# Side-chain choices in a minibinder for a bacterial nucleotidyltransferase

How can a small helical protein cover exposed aromatic rings while accommodating the charged groups around them? This site on a predicted bacterial nucleotidyltransferase mixes both across loops, helices and strands. Burying nonpolar surface is generally favorable, whereas taking water away from a charge is costly without a partner to replace it.

Target sequence: MFTETEIQALVNKIVQRIQPEKVIVFGSYAKGTATYKSDLDLFVIKDTYLPPSSRALEVRPLLSQLLLKVDVHVYTPEEVEVYIAEQYSFVYSVMKTGKVWYDKSKAAV

Starting binder, 80 residues: DRLLEELVRRVAREFGEEKFEDIKKLFKAALRSRDDHKVRFLVKNFMEEFYGDSPEYDEEYLRRFERAMRALLREYRRRQ

The two are predicted to dock like this:
Amino acid sequence: MFTETEIQALVNKIVQRIQPEKVIVFGSYAKGTATYKSDLDLFVIKDTYLPPSSRALEVRPLLSQLLLKVDVHVYTPEEVEVYIAEQYSFVYSVMKTGKVWYDKSKAAV
Amino acid sequence: DRLLEELVRRVAREFGEEKFEDIKKLFKAALRSRDDHKVRFLVKNFMEEFYGDSPEYDEEYLRRFERAMRALLREYRRRQ
């Protein structure tokens, strides 16, 4: 299982590498139901021109040692605005149940 | 969409007809997803919200609903 210290260290590395707007932990780790079999689910908000299938490649070298247990989803701020309005969508569900681990707008203070 | 409503009603009959509209919204959201992990996440959150306090709610109940939803997704996509 990932500890909070390990999750924070990973989040810090992602922030340093790609400078996202937000990093959100969701799924079992956000709910406190994670087991040794659980993947760490990360939702990353980052302005990017990459197609959805390629976005995780920006952080893949960083995750190479952790690849089997970390699942990264990268959305743009514009996509979040569109999809958060759809009840029960993936983005809606992440925003409702996830926990913010990094927010660029708050980090500047 | 008559096909979508027909399929959703089959699930609602098993899991609660009073939730037909919410199950329909969930099905539409799941259709947008091409990722099995995302669909599982959507379904789990929905089930916890609407059935989490039900005495029938357990891992098998969740698994039955997820299987029903996935079967509907496959059937809807095949009949398009």
């Amino acid at each position: 299982m990932f500890t909070e210290t390990e999750i924070q260290a990973l989040v810090n590395k992602i922030v340093q590498r790609i400078q996202p707007e937000k990093v959100i932990v969701f799924g079992s780790y956000a709910k406190g139901t994670a087991t040794y079999k659980s993947d760490l689910d990360l939702f990353v908000i980052k302005d990017t021109y990459l197609p959805p299938s390629s976005r995780a490649l920006e952080v893949r070298p960083l995750l190479s040692q952790l690849l089997l247990k970390v699942d990264v989803h990268v959305y743009t701020p514009e996509e979040v605005e569109v999809y958060i309005a759809e009840q029960y969508s993936f983005v809606y569900s992440v925003m409702k149940t996830g926990k913010v681990w990094y927010d660029k707008s708050k980090a500047a203070v | 969409d008559r096909l979508l409503e027909e399929l959703v009603r089959r699930v609602a009959r098993e899991f609660g007809e009073e939730k037909f509209e919410d199950i329909k919204k969930l099905f539409k959201a799941a259709l947008r997803s091409r990722d099995d992990h995302k669909v599982r996440f959507l379904v789990k959150n929905f089930m916890e919200e609407f059935y989490g306090d039900s005495p029938e709610y357990d891992e098998e109940y969740l698994r039955r609903f997820e299987r029903a939803m996935r079967a509907l997704l496959r059937e809807y996509r095949r009949r398009q």

Every verdict on binding here comes from scoring the interface of a predicted structure, so neither structures nor outcomes are measured.

The binder meets the target through its second and third helices. Each candidate carries substitutions in the binder and is compared with the parent sequence, the best design up to that point.

## 1. Arg32Met + Lys38Ala + Phe41Trp

This candidate is inferior by the score. In the parent sequence, Arg32 forms a salt bridge with target Glu86, Lys38 hydrogen-bonds to target Tyr75, and Phe41 nestles among target Phe26, Phe90, Ser93 and Val94. Removing two charges and enlarging the ring could each hurt, but the candidate has no reliable placement to inspect.

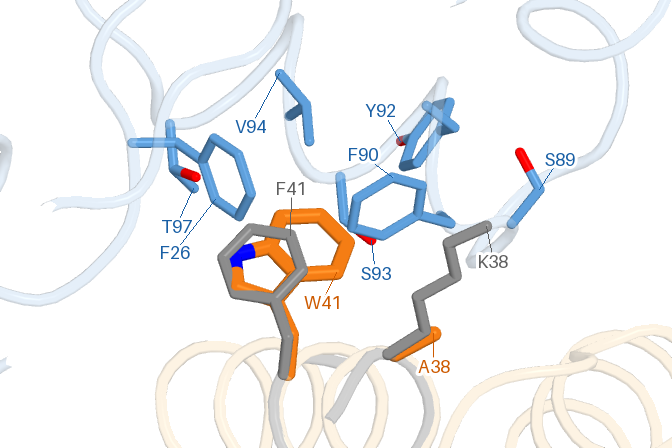
Phe41Trp and Lys38Ala overlaid on the parent pose near target Phe26, Phe90 and Val94, with old side chains gray, new ones orange and target residues blue. In every panel, a dashed line is a polar contact in that particular model; the text follows the consensus of the predictions, so the two can differ.

## 2. Asp22Trp + Lys38Phe + Leu42Ser

Together these substitutions give a predicted loss. Binder Asp22 originally hydrogen-bonds to target Tyr88, Lys38 lies against target His73 and Phe90, and Leu42 covers target Ser89 and Phe90. The new arrangement is uncertain, though lost hydrogen bonds and serine's smaller surface are plausible costs.

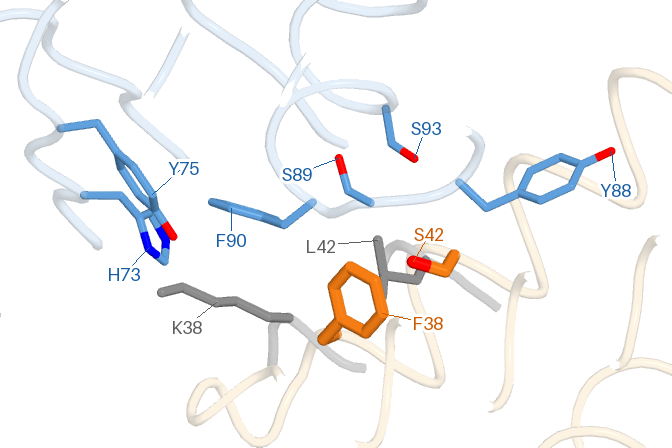
Lys38Phe and Leu42Ser overlaid on the parent pose beside target His73, Tyr75, Ser89 and Phe90.

## 3. Lys25Tyr + Lys38Ile + Asn45Leu

The modelled interface deteriorates with this trio. The original side chains hydrogen-bond to target Gln87, Tyr75 and Lys31, respectively. Isoleucine and leucine side chains cannot make such bonds, which may matter, but the binder's position is unresolved and no single substitution can be blamed.

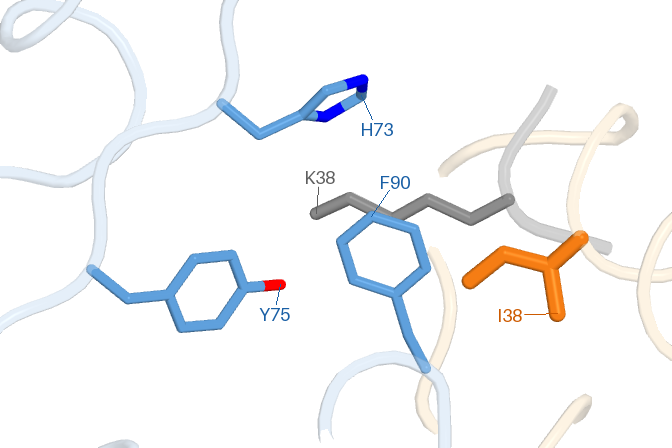
Lys38Ile superimposed on the parent pose near target His73, Tyr75 and Phe90.

## 4. Asn45Tyr

Asn45Tyr alone is predicted to be damaging. The small amide on helix 3 that hydrogen-bonds to target Lys31 becomes a bulky phenol. The ring may fit poorly here, although no dependable model of the complex confirms this.

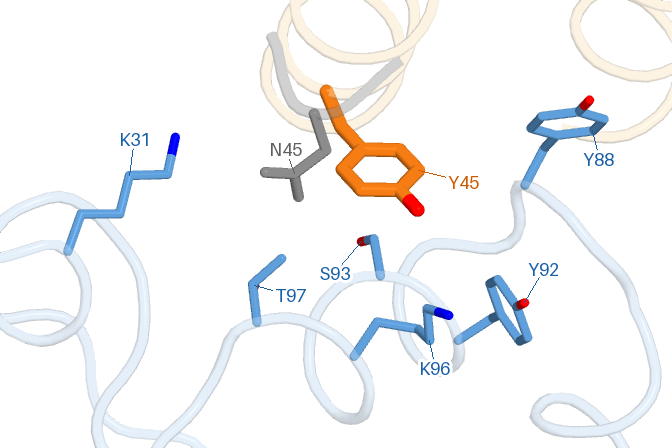
Asn45Tyr with target Lys31, Tyr92, Ser93 and Lys96.

## 5. Lys38His + Asn45Asp + Phe50Pro

With these substitutions, the modelled interaction gets weaker. The new contacts cannot be assigned. Histidine may fall short of target Tyr75, while proline removes the ring resting on target Tyr88 and may distort helix 3. The starting design remains the parent sequence.

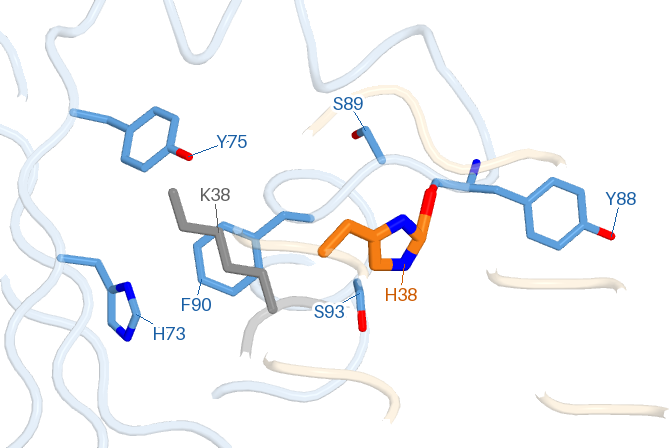
Lys38His beside target His73, Tyr75 and Phe90.

## 6. Leu42Met

Leu42Met brings a large predicted gain and is carried forward. From helix 3, methionine touches the same target residues as leucine, Ser89 and Phe90. The contacts change on helix 2: binder Leu26 now meets target Tyr88, and binder Ala29 leaves that ring for target Glu86 and Ser89. Methionine's flexible, unbranched chain may let both helices settle more comfortably. A substitution can thus alter an interface without changing its own partners.

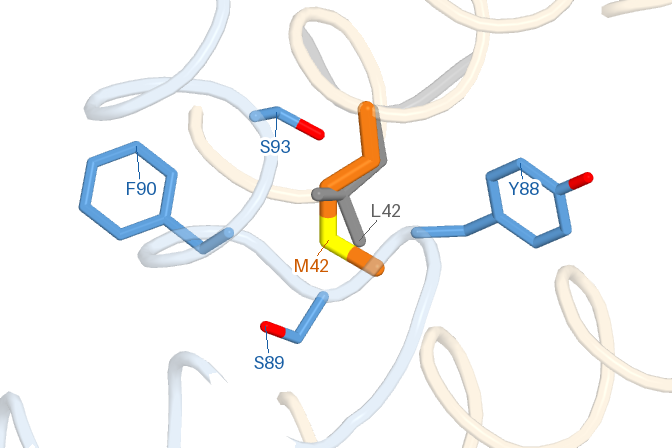
Leu42Met among target Tyr88, Ser89, Phe90 and Ser93.

## 7. Met42Thr

Met42Thr is far inferior by the score to the new parent sequence. Threonine retains target Phe90 but loses Ser89. Binder Ala29 also slips from target Ser89 back to Tyr88, and binder Asn45 loses its packing against target Ser93. A short, branched side chain probably cannot fill the space methionine occupies.

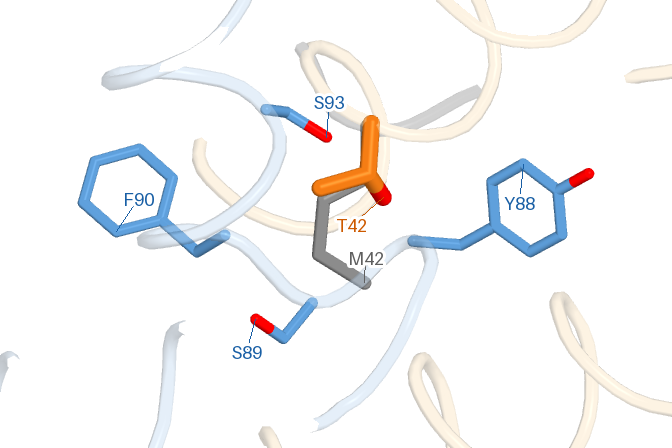
Met42Thr facing target Ser89 and Phe90.

## 8. Arg32Asn

Arg32Asn is predicted to be tolerated, with essentially no change. On helix 2, a hydrogen bond to target Glu86 replaces arginine's salt bridge and packing, suggesting that a neutral polar partner suffices. The parent sequence keeps Arg32.

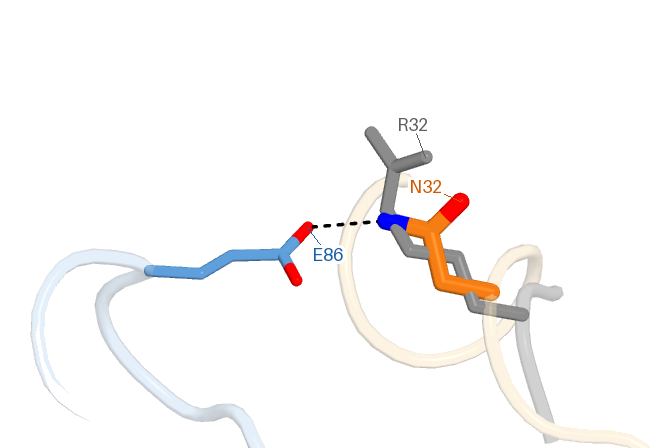
Arg32Asn next to target Glu86.

## 9. Met42Glu + Phe46Tyr + Glu49Asp

This combination causes a large predicted loss and leaves the binding geometry undetermined. Glutamate puts a charge where Met42 covers target Ser89 and Phe90, tyrosine adds a hydroxyl near target Tyr88, and aspartate shortens the side chain paired with target Lys96. Burying the new charge is one possible cost.

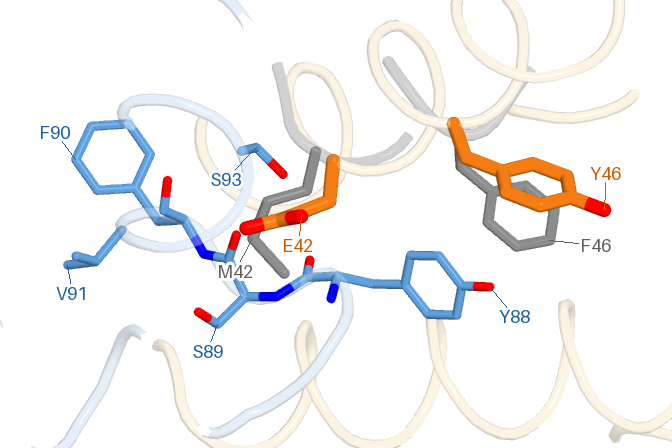
Met42Glu and Phe46Tyr overlaid on the parent pose near target Tyr88, Ser89 and Phe90.

## 10. Asp22Leu + Arg32Tyr + Phe41Val

Here the modelled interface deteriorates sharply. No trustworthy complex emerges, but leucine cannot reproduce Asp22's hydrogen bond to target Tyr88, nor tyrosine the salt bridge to target Glu86. Valine also offers target Phe26 and Phe90 much less surface than phenylalanine does.

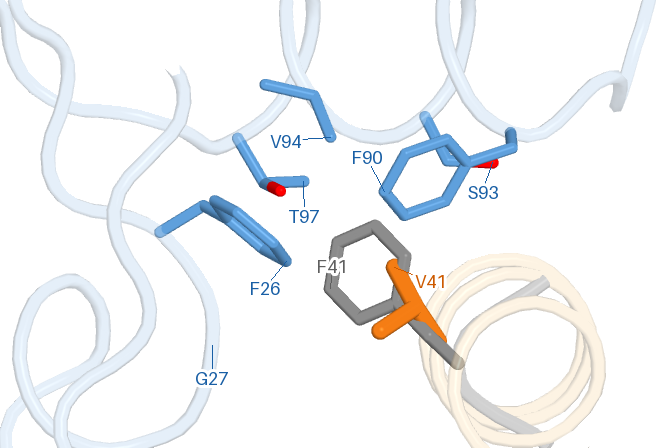
Phe41Val amid target Phe26, Phe90, Ser93 and Val94.

## 11. Leu26Val

Leu26Val makes the modelled interaction weaker. Valine still touches target Tyr88, but binder Ala29 loses contact with target Glu86. The shorter side chain may change how helix 2 sits, and valine is also generally less suited to helices.

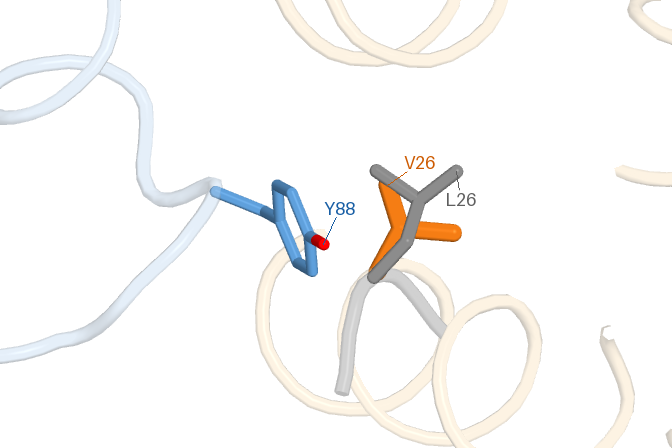
Leu26Val against target Tyr88.

## 12. Lys38His + Phe41Trp + Phe46Val

These helix 3 substitutions are predicted to be severely damaging. In the parent sequence, Lys38 and Phe41 both touch target Phe90, while Phe46 meets target Tyr88. Crowding at position 41 or a gap at 46 could contribute, but the candidate's placement is too uncertain to tell.

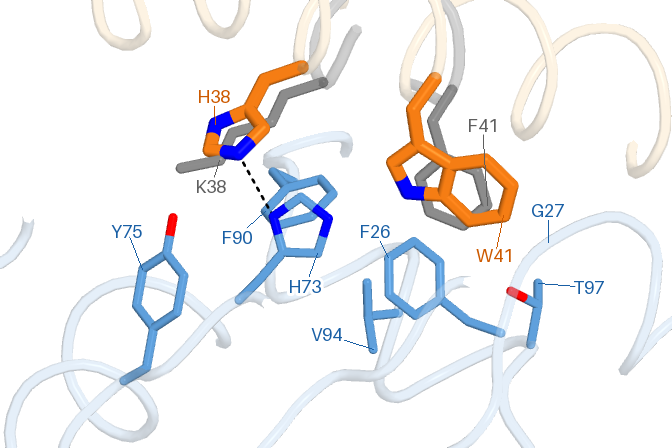
Phe41Trp and Lys38His with target Phe26, His73, Tyr75 and Phe90.

## 13. Met42Asn

A large predicted loss follows Met42Asn, and the binder has no well-defined position. A short polar amide replaces the thioether chain lying against target Ser89 and Phe90. Taken with threonine and leucine, this suggests that the position favors length, flexibility and nonpolar character together.

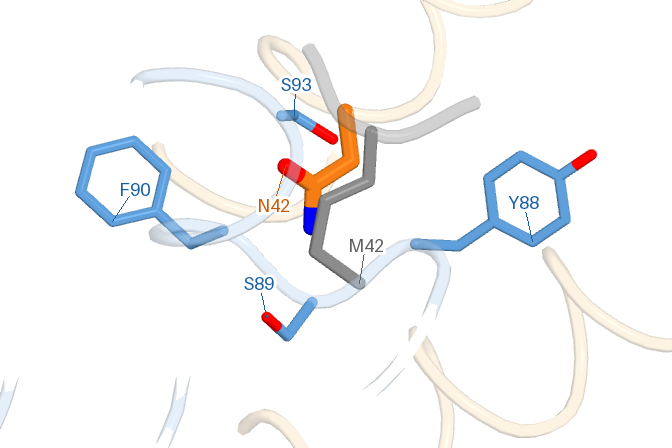
Met42Asn near target Tyr88, Ser89 and Phe90.

## 14. Lys25Arg + Leu26Met + Phe41Asp

By the score, this candidate is greatly inferior. Its contacts cannot be read reliably. The two helix 2 substitutions preserve general chemistry near target Gln87 and Tyr88, whereas Phe41Asp directs a charge toward target Phe26, Phe90 and Val94. That makes it the likeliest culprit, though it is not tested alone.

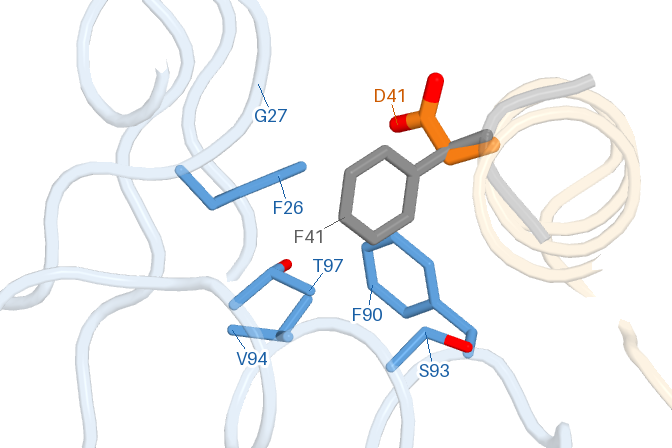
Phe41Asp superimposed on the parent pose among target Phe26, Phe90 and Val94.

## 15. Phe46His

The modelled interaction gets much weaker with Phe46His. Histidine still reaches target Tyr88 from helix 3, but binder Asp22 loses its packing there, and binder Ala29 moves from target Glu86 and Ser89 to Tyr88. The smaller, more polar ring apparently fails to support the arrangement that accompanies Met42.

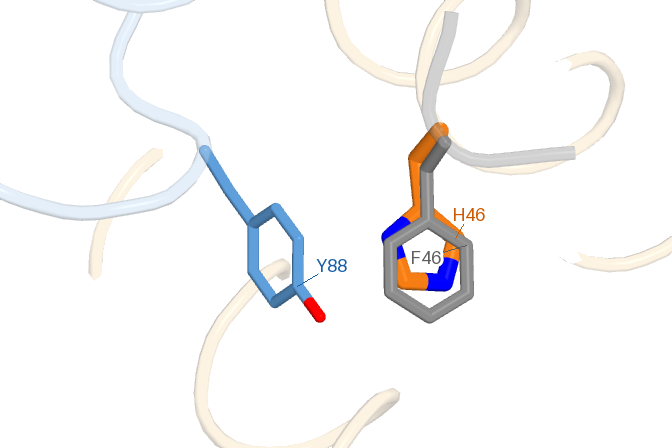
Phe46His beside target Tyr88.

## 16. Ser33Glu + His37Arg + Phe50Val

The modelled interface improves, and all three substitutions are kept. On helix 3, Arg37 exchanges histidine's hydrogen bond to target Asp41 for salt bridges with target Asp39 and Asp71. In the binder's loop, Glu33 only grazes target Tyr75 and Phe90, where serine has no consistent partner. Val50 maintains the contact with target Tyr88.

Elsewhere, binder Glu49 trades its salt bridge with target Lys96 for packing against it and a hydrogen bond to target Tyr92. Binder Arg32 loses packing against target Glu86 but keeps their salt bridge. Arginine's reach to two carboxylates is an appealing explanation for the gain, although no candidate isolates it.

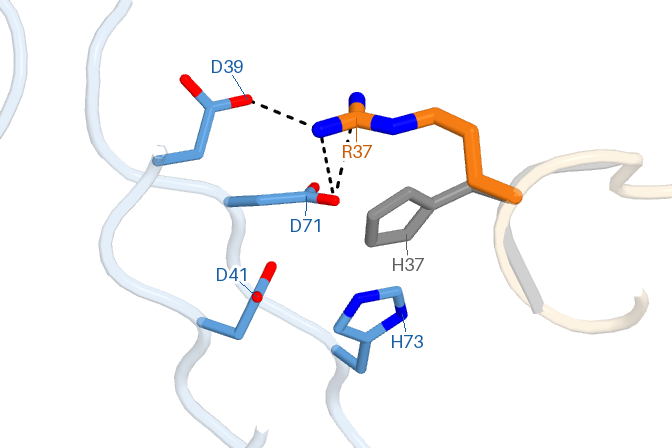
His37Arg with target Asp39, Asp41, Asp71 and His73.

## What the target wants from a binder

The best design overall is candidate 16, which carries Ser33Glu + His37Arg + Leu42Met + Phe50Val. It is far superior to the start by the score, and its interface is confidently predicted.

Final sequence: DRLLEELVRRVAREFGEEKFEDIKKLFKAALRERDDRKVRFMVKNFMEEVYGDSPEYDEEYLRRFERAMRALLREYRRRQ

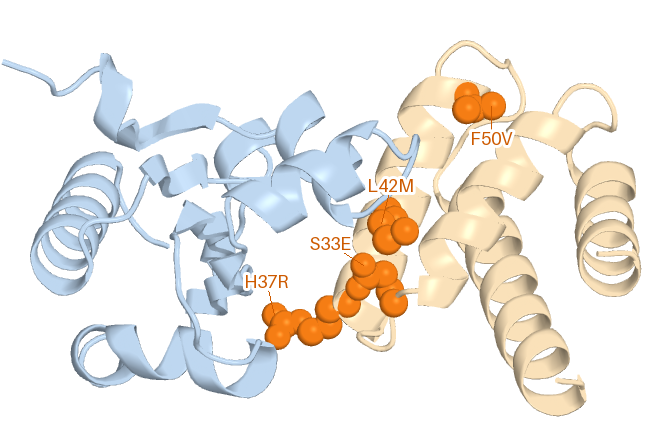
The final complex, with the target pale blue, the binder pale orange and side chains that differ from the start as orange spheres.

The predictions favor a nonpolar center on the binder. Single substitutions give the clearest evidence: flexible Met42 against target Ser89 and Phe90, with Phe46 and Leu26 against target Tyr88. The best design also retains aromatic Phe41 beside target Phe26, Phe90 and Val94, and long Lys38 reaching target Tyr75. Every candidate altering either is inferior by the score, though always with other substitutions present.

Around this center, the models favor complementary polar groups. Binder Asp22 and Lys25 hydrogen-bond to target Tyr88 and Gln87, Arg37 pairs with target Asp39 and Asp71, and Glu48 pairs with target Lys31. Binder position 32 accepts either arginine or asparagine opposite target Glu86.

On the binder, the predictions argue against short polar side chains at 42, histidine at 46, valine at 26 and tyrosine at 45. More tentatively, they disfavor acidic residues in the nonpolar center and the removal of several polar contacts at once.